# Editing a nanobody against a YlbF family regulator

The target is a YlbF family regulator from Anaeromyxobacter sp. PSR-1. Its site is mostly helical, mixing hydrophobic side chains with charged residues and glutamines.

Target sequence: MTLSDHADRERVLSSTDRLVEALKSTPAVQRFAEASHRFETDPDVRSIVDALQRFQRVQQSGGMSERELEAARDAQARFRNNGVVQSFIAAQGAVQSLLQEANRVVSETLGLDFAQTGGPAGGGC

Starting nanobody: QVQLQESGGGLVQPGGSLRLSCAASGDVLYLIPVGWYRQAPGHQRELVAVKRGAEAPKYTESVKGRFTISRDNARKMVYLQMNSLKPEDTAVYYCNAFALIRSGSGFDAQAYWGQGTQVTVSS

Predicted structure:
């Protein structure tokens, strides 16, 4: 690796640091940080998650009764309908969209698939 | 399909170190809680370390100060750094994680286990 190659790498990494700072200043990234914190500290979310983990252990030890299956479905519905969970999913999606746009610009400029964020053919995005 | 795959196990001398990795594959949005369990021959699977959220991780007493659990949600990775290994740490180590996953136009949540990785501490 020549001195010129080292300087080029450092220039790219320095520019990448500037991009990261710009991303961190966006409302999408700030809202995601807030939503992530609430998701990880909310006592209702933790209670629902503990219940879902408990049901998975019951399933592994010998299957679940119909009553237990119904309780597990109810816990899944409570998780999906929880406002903290919904806010987290929306915030994650907003950041993902921002990063996908950045990836698209890089990929088109370079003529290659930079981050390979697409799903299988027709993956909906 | 979501899968957890452990790696980084092996044979190490007493006092040595290993770093276990657990990679989540599939359409995973987020991993929390995350944990490591171990099972020695003839014993029940026991909790080693768990991280349930933003609070500090919890460890079984015999590994406190020697093992460190960490998580990288961007890469969908869970780690266990094991230092000052002892023969009694010999076991199959399993990753456990609660995964938030995409399901159609919404999402679901489920806990998963890895297949296990062998750690052997022997002189």
């Amino acid at each position: 690796m020549t001195l010129s190659d080292h300087a080029d790498r450092e220039r790219v990494l320095s520019s990448t640091d500037r991009l990261v700072e710009a991303l961190k200043s966006t409302p999408a990234v700030q809202r995601f940080a807030e939503a992530s914190h609430r998701f990880e500290t909310d006592p209702d979310v933790r209670s629902i998650v503990d219940a879902l983990q408990r049901f998975q252990r019951v399933q592994q030890s010998g299957g679940m009764s119909e009553r237990e299956l119904e309780a597990a479905r109810d816990a899944q519905a409570r998780f999906r309908n929880n406002g903290v969970v919904q806010s987290f999913i929306a915030a994650q999606g907003a950041v993902q969209s921002l990063l996908q746009e950045a990836n698209r610009v890089v990929s088109e400029t370079l003529g290659l698939d930079f981050a390979q964020t697409g799903g299988p053919a027709g993956g909906g995005c | 399909q979501v899968q957890l795959q452990e790696s980084g196990g092996g044979l190490v001398q007493p006092g040595g170190s290993l770093r276990l990795s657990c990679a989540a594959s599939g359409d995973v949005l987020y991993l929390i809680p995350v944990g490591w369990y171990r099972q020695a021959p003839g014993h029940q699977r026991e909790l080693v370390a768990v991280k349930r959220g933003a609070e500090a991780p919890k460890y079984t007493e015999s590994v406190k100060g020697r093992f460190t659990i960490s998580r990288d949600n961007a890469r969908k990775m869970v780690y266990l750094q094991m230092n000052s290994l002892k023969p009694e740490d010999t076991a199959v180590y399993y990753c456990n994680a609660f995964a938030l996953i995409r399901s159609g136009s919404g999402f679901d949540a489920q806990a998963y286990w890895g297949q296990g990785t062998q750690v052997t501490v022997s002189s």

All structures and binding effects described here come from computer prediction, not from laboratory measurement. Numbering is sequential along each chain, with no antibody scheme.

Initially, the binder's CDR1 loop meets target F39, E40, V49, Q53 and F88, CDR2 forms salt bridges with target R46 and D50, and CDR3 covers the surface around target F79. Each step edits the reference, the best design so far, and is compared with it.

## Step 1: R52Q

What happens when R52Q makes a CDR2 arginine neutral?

Result: The design is about level with the reference in silico, and the edit is not kept. The salt bridge to target D50 disappears, and Q52 only grazes target R46, D50 and Q53. That bridge seems to offer little net benefit.

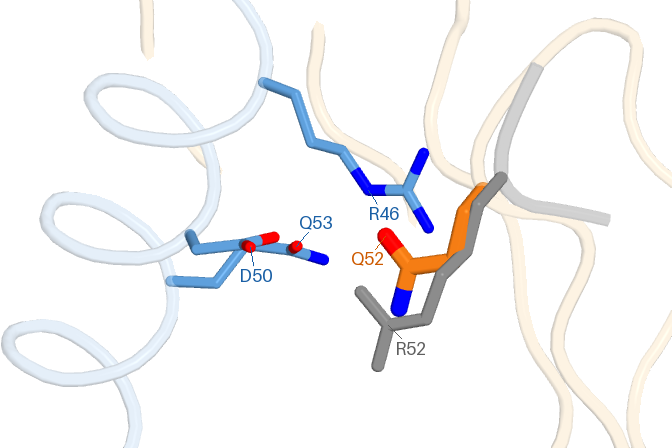
R52Q beside target R46, D50 and Q53, with the old side chain gray, the new one orange and target residues blue. These views use one predicted model apiece and draw its polar contacts as dashes; some don't hold up in repeat predictions, and the text doesn't count them.

## Step 2: E55Q

How does E55Q, an acid-to-amide swap in CDR2, fare?

Result: The modelled interface deteriorates, so E55 stays. Its salt bridge with target R46 becomes a hydrogen bond, and binder A111 loses its backbone hydrogen bond to target Q56. With side-chain size nearly unchanged, the lost charge is a plausible cause.

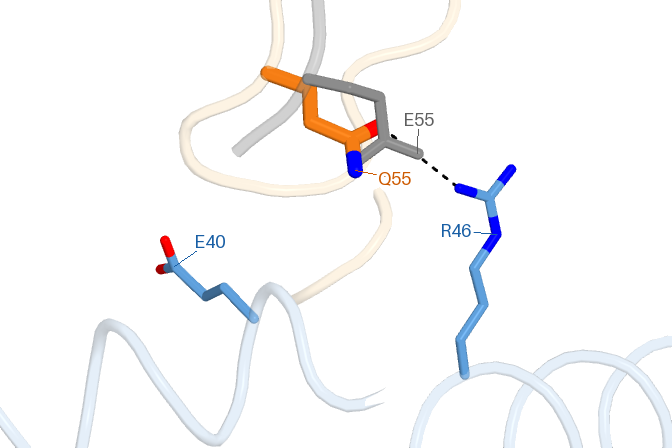
E55Q with target E40 and R46.

## Step 3: D108S

Does it matter if D108S puts a neutral serine in CDR3?

Result: The modelled interface holds steady, and the reference stands. D108 only brushes target Q76 and R80, and serine brushes R80, so there appears to be little to lose in this pose.

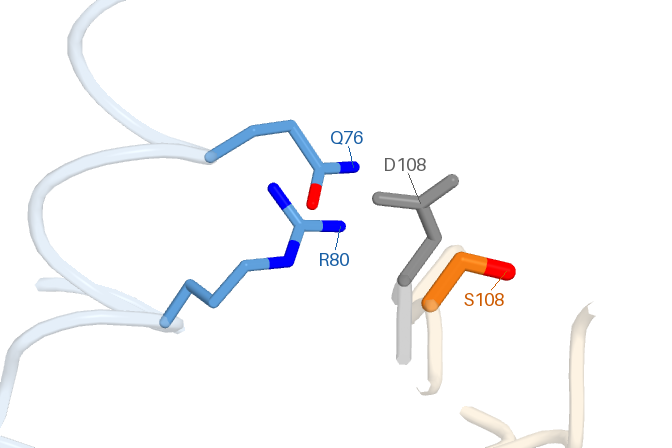
D108S with target Q76 and R80.

## Step 4: I32F and R52D

What if I32F adds a ring to CDR1 while R52D reverses a charge in CDR2?

Result: The pair outperforms the reference in silico, and both edits are carried forward. Where I32 rested against target F39, the larger F32 reaches E40 too. D52 gives up the bridge to target D50 and only skims E40 and R46.

Binder L29 gains a backbone hydrogen bond to target Q92, while binder P33 stops packing against target Q53 and binder E55 loses its bridge to target R46. Broader aromatic packing may help, but neither edit is tested alone, so neither can take the credit.

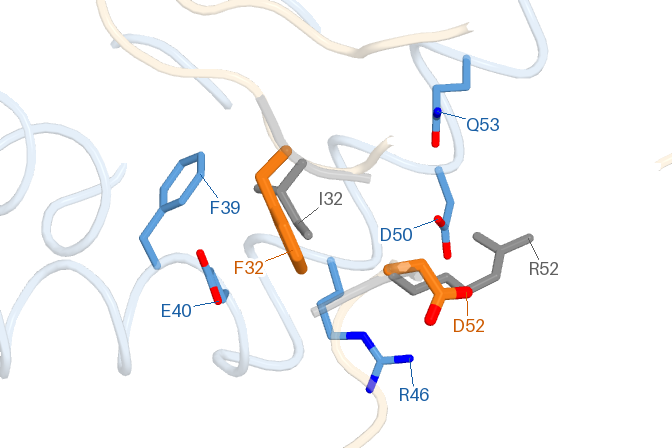
I32F and R52D with target F39, E40, R46, D50 and Q53.

## Step 5: E55L

How does CDR2 take a hydrophobic side chain through E55L?

Result: This design underperforms in silico and is dropped. E55 has no stable target contact at this stage, whereas leucine lies against target R46. However, binder D52 now sits near target D50, and repulsion between the acids may outweigh the added packing.

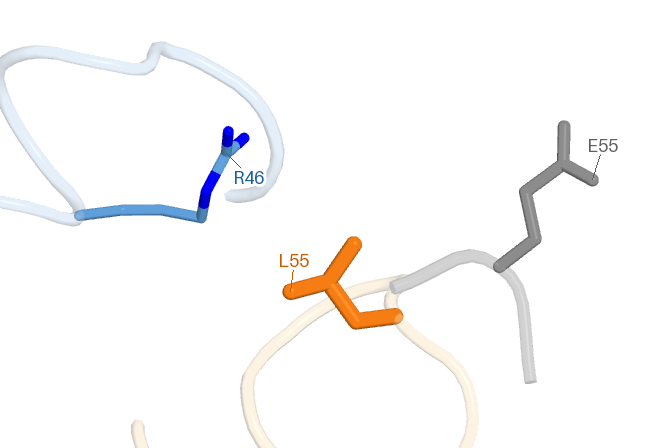
E55L with target R46.

## Step 6: L100Y

What comes of L100Y, which turns a CDR3 leucine into tyrosine?

Result: The modelled interface deteriorates, and leucine is retained. L100 nestles against target F39, F79 and F88, but tyrosine misses F88. Binder F98 also trades target F79 for Q53. The larger, more polar side chain probably fits this hydrophobic patch less well.

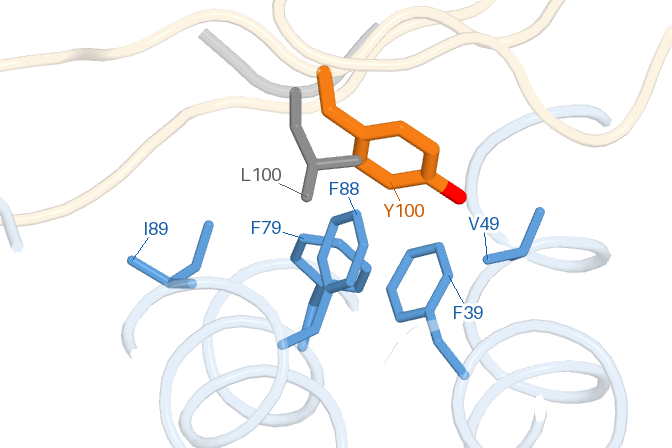
L100Y with target F39, V49, F79, F88 and I89.

## Step 7: Y112W

What does Y112W do by enlarging an aromatic residue at the end of CDR3?

Result: It underperforms by a wide margin in silico and is discarded. Y112 makes only glancing contact with target Q56, yet with tryptophan the binder cannot be placed reliably. The contacts do not explain so large a loss.

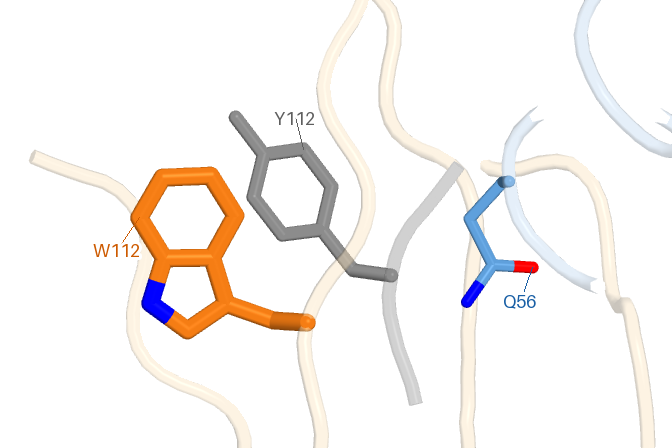
Y112W with target Q56.

## Step 8: Q110D

How does the design respond when Q110D puts a shorter, acidic residue in CDR3?

Result: The modelled interface improves, making this the reference. Q110 has no lasting target contact, and D110 lightly touches target L52, Q56 and Q76. Binder W113 gains a hydrogen bond to target Q56, while the backbone bonds from binder A111 to Q56 and from binder L29 to target Q92 vanish. These exchanges offer no clear cause, so the benefit may be indirect.

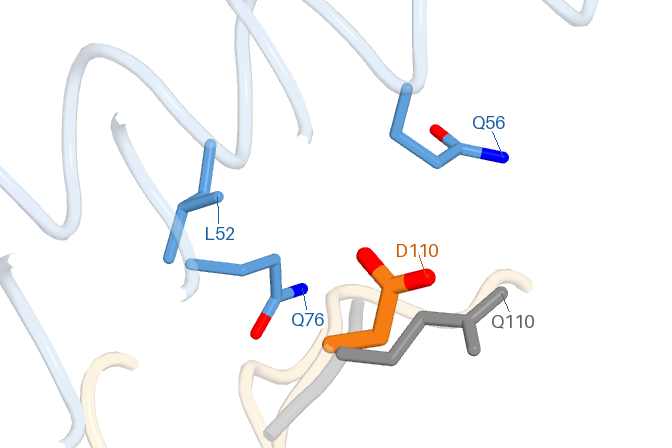
Q110D with target L52, Q56 and Q76.

## Step 9: P33Q

What follows when P33Q replaces the proline in CDR1 with glutamine?

Result: The design outperforms the reference in silico and takes its place. P33 leaned on target V49, whereas Q33 lies against target Q53 and hydrogen-bonds to it, which a proline side chain cannot do.

The pose also shifts. Binder L29 meets target I89 and regains its backbone bond to Q92, and binder K58 is no longer close to the like-charged target R46. Target E40 loses its packing with binder F32 and its salt bridge with framework R71. Both the amide pairing and the repositioning may contribute.

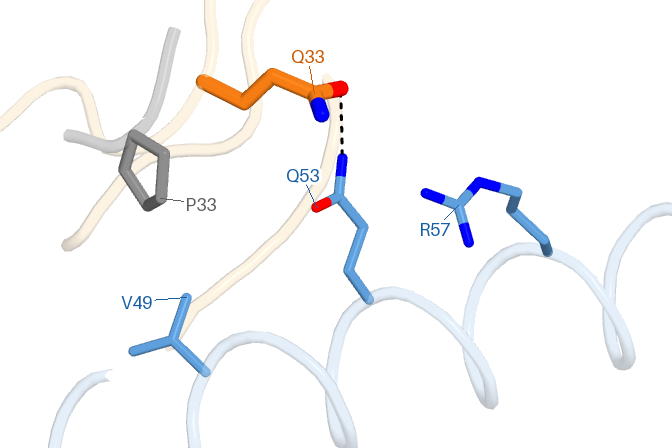
P33Q with target V49, Q53 and R57.

## Step 10: Y30P

What is the effect of Y30P, which exchanges a CDR1 tyrosine for proline?

Result: The modelled interface deteriorates sharply, so the reference is unchanged. Y30 presses against target F39, E40 and F88 and hydrogen-bonds to E40. With proline the binder adopts another pose, in which P30 scarcely reaches target Q56. Losing the aromatic side chain and constraining the backbone could both matter.

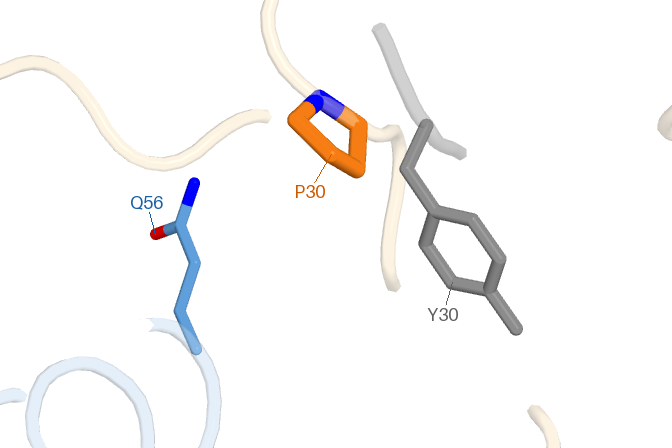
Y30P with target Q56, the old binder laid onto the new pose.

## Step 11: Y30D and F107V

How do Y30D in CDR1 and F107V in CDR3 perform together?

Result: They underperform heavily in silico, and neither is kept. In a different pose, D30 lies against target Q56 instead of F39, E40 and F88. V107 meets target Q53, whereas F107 spanned F79, R80, V85, Q86 and I89. The rings probably help anchor the binder, though this step cannot separate their contributions.

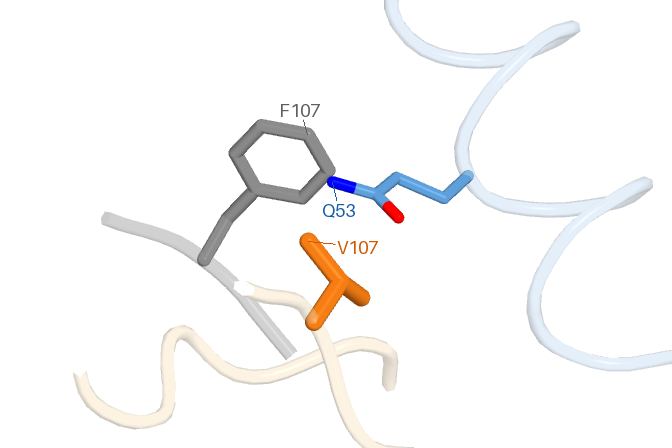
F107V with target Q53, the old binder laid onto the new pose.

## Step 12: F32W

What if F32W enlarges the CDR1 phenylalanine to tryptophan?

Result: The modelled interface deteriorates greatly, and F32 stays. Phenylalanine contacts target F39, V49 and F79. Tryptophan keeps F39 and V49 but exchanges F79 for V45 and R46, and binder L29 loses target I89. The bigger ring may be unable to settle in the same space.

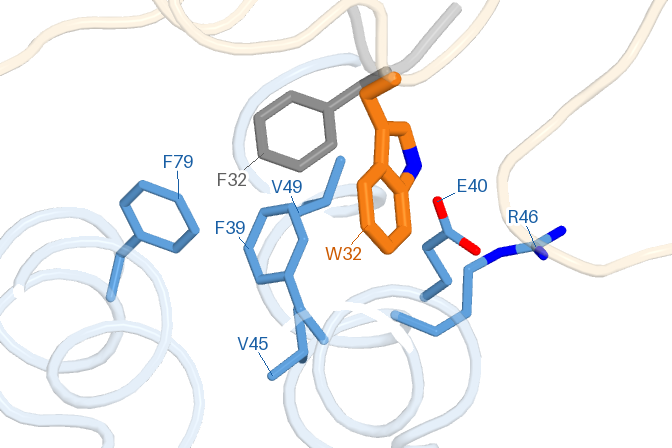
F32W with target F39, E40, V45, R46, V49 and F79.

## Step 13: E55P and D108P

Where do the prolines of E55P in CDR2 and D108P in CDR3 lead?

Result: This design severely underperforms in silico and is set aside. In the current reference, E55 again forms a salt bridge with target R46, and D108 forms one with target R80. The prolines remove these charges, and no reliable pose emerges. Either edit could be responsible, through lost charge or altered loop shape.

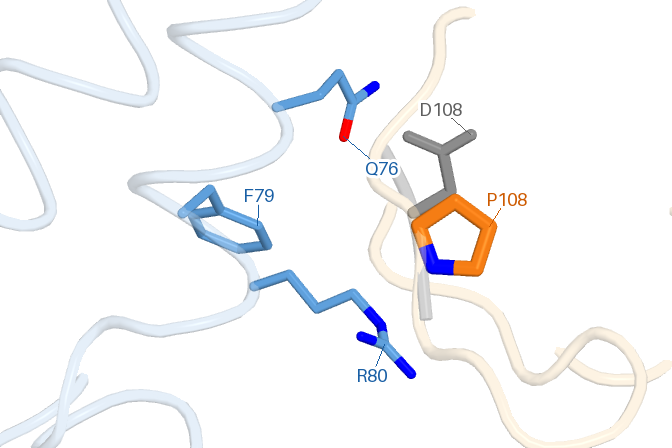
D108P with target Q76, F79 and R80.

## Step 14: Y30I

How does a branched hydrophobic residue serve in CDR1, as Y30I?

Result: The modelled interface deteriorates steeply, so tyrosine remains. Its contacts with target F39, E40 and F88 give way to an uncertain placement of the binder. Together with the proline and aspartate variants, this suggests that the position needs tyrosine's ring, its hydroxyl or both.

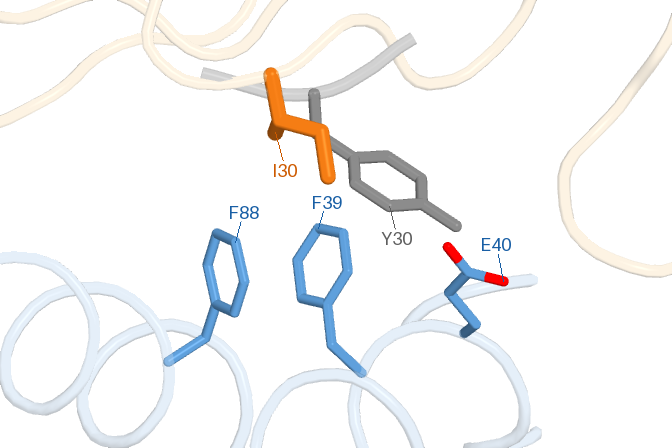
Y30I with target F39, E40 and F88.

## Step 15: A54W

What changes when A54W swaps a small CDR2 residue for a large one?

Result: The design roughly ties with the reference in silico and is not adopted. A54 has no consistent target contact, while tryptophan lies against target R46 and V49 and hydrogen-bonds to the backbone of E40. Binder D52 also ceases to sit near target D50. The contacts do not explain why these apparent gains bring no advantage.

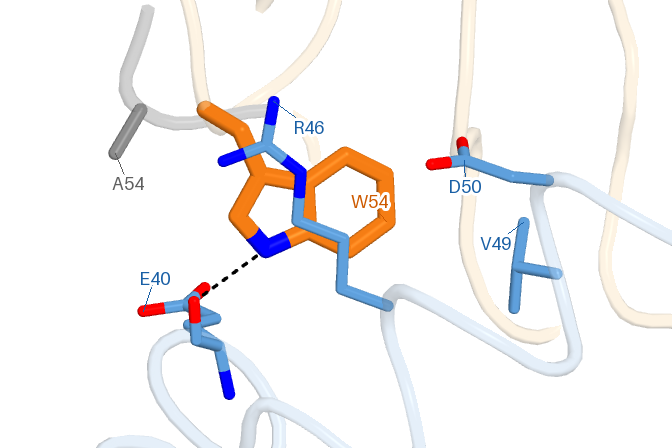
A54W with target E40, R46, V49 and D50.

## The resulting design

The best design is the one from step 9, carrying I32F, P33Q, R52D and Q110D. It far outperforms the starting nanobody in silico, and its interface is predicted with confidence.

Final sequence: QVQLQESGGGLVQPGGSLRLSCAASGDVLYLFQVGWYRQAPGHQRELVAVKDGAEAPKYTESVKGRFTISRDNARKMVYLQMNSLKPEDTAVYYCNAFALIRSGSGFDADAYWGQGTQVTVSS

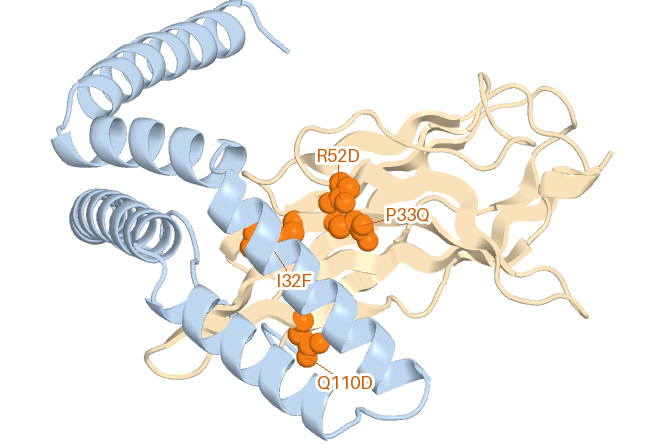
The whole final complex, with the target pale blue, the binder pale orange and side chains that differ from the start as orange spheres.

## What this target wants from a binder

The predictions favor closely fitted hydrophobic packing across target F39, V49, F79, F88 and I89. Binder Y30 and F32 supply it from CDR1, helped by L29, and F98, L100 and F107 supply it from CDR3. Single edits support tyrosine at 30, phenylalanine at 32 and leucine at 100. The case for aromatic rings at 98 and 107 rests mainly on their contacts.

Around this core, the predictions favor glutamine at binder position 33 to pair with target Q53, glutamate at 55 near target R46, and aspartate at 110. Binder D52 and D108 end up in salt bridges with target R46 and R80 respectively, although their individual value is unproven and D52 also lies close to the like-charged target D50.

The models argue against replacing binder Y30, neutralizing E55, placing prolines at 55 and 108 together, or adding bulk beyond F32, L100 and Y112. As position 54 shows, extra contact does not by itself improve predicted binding.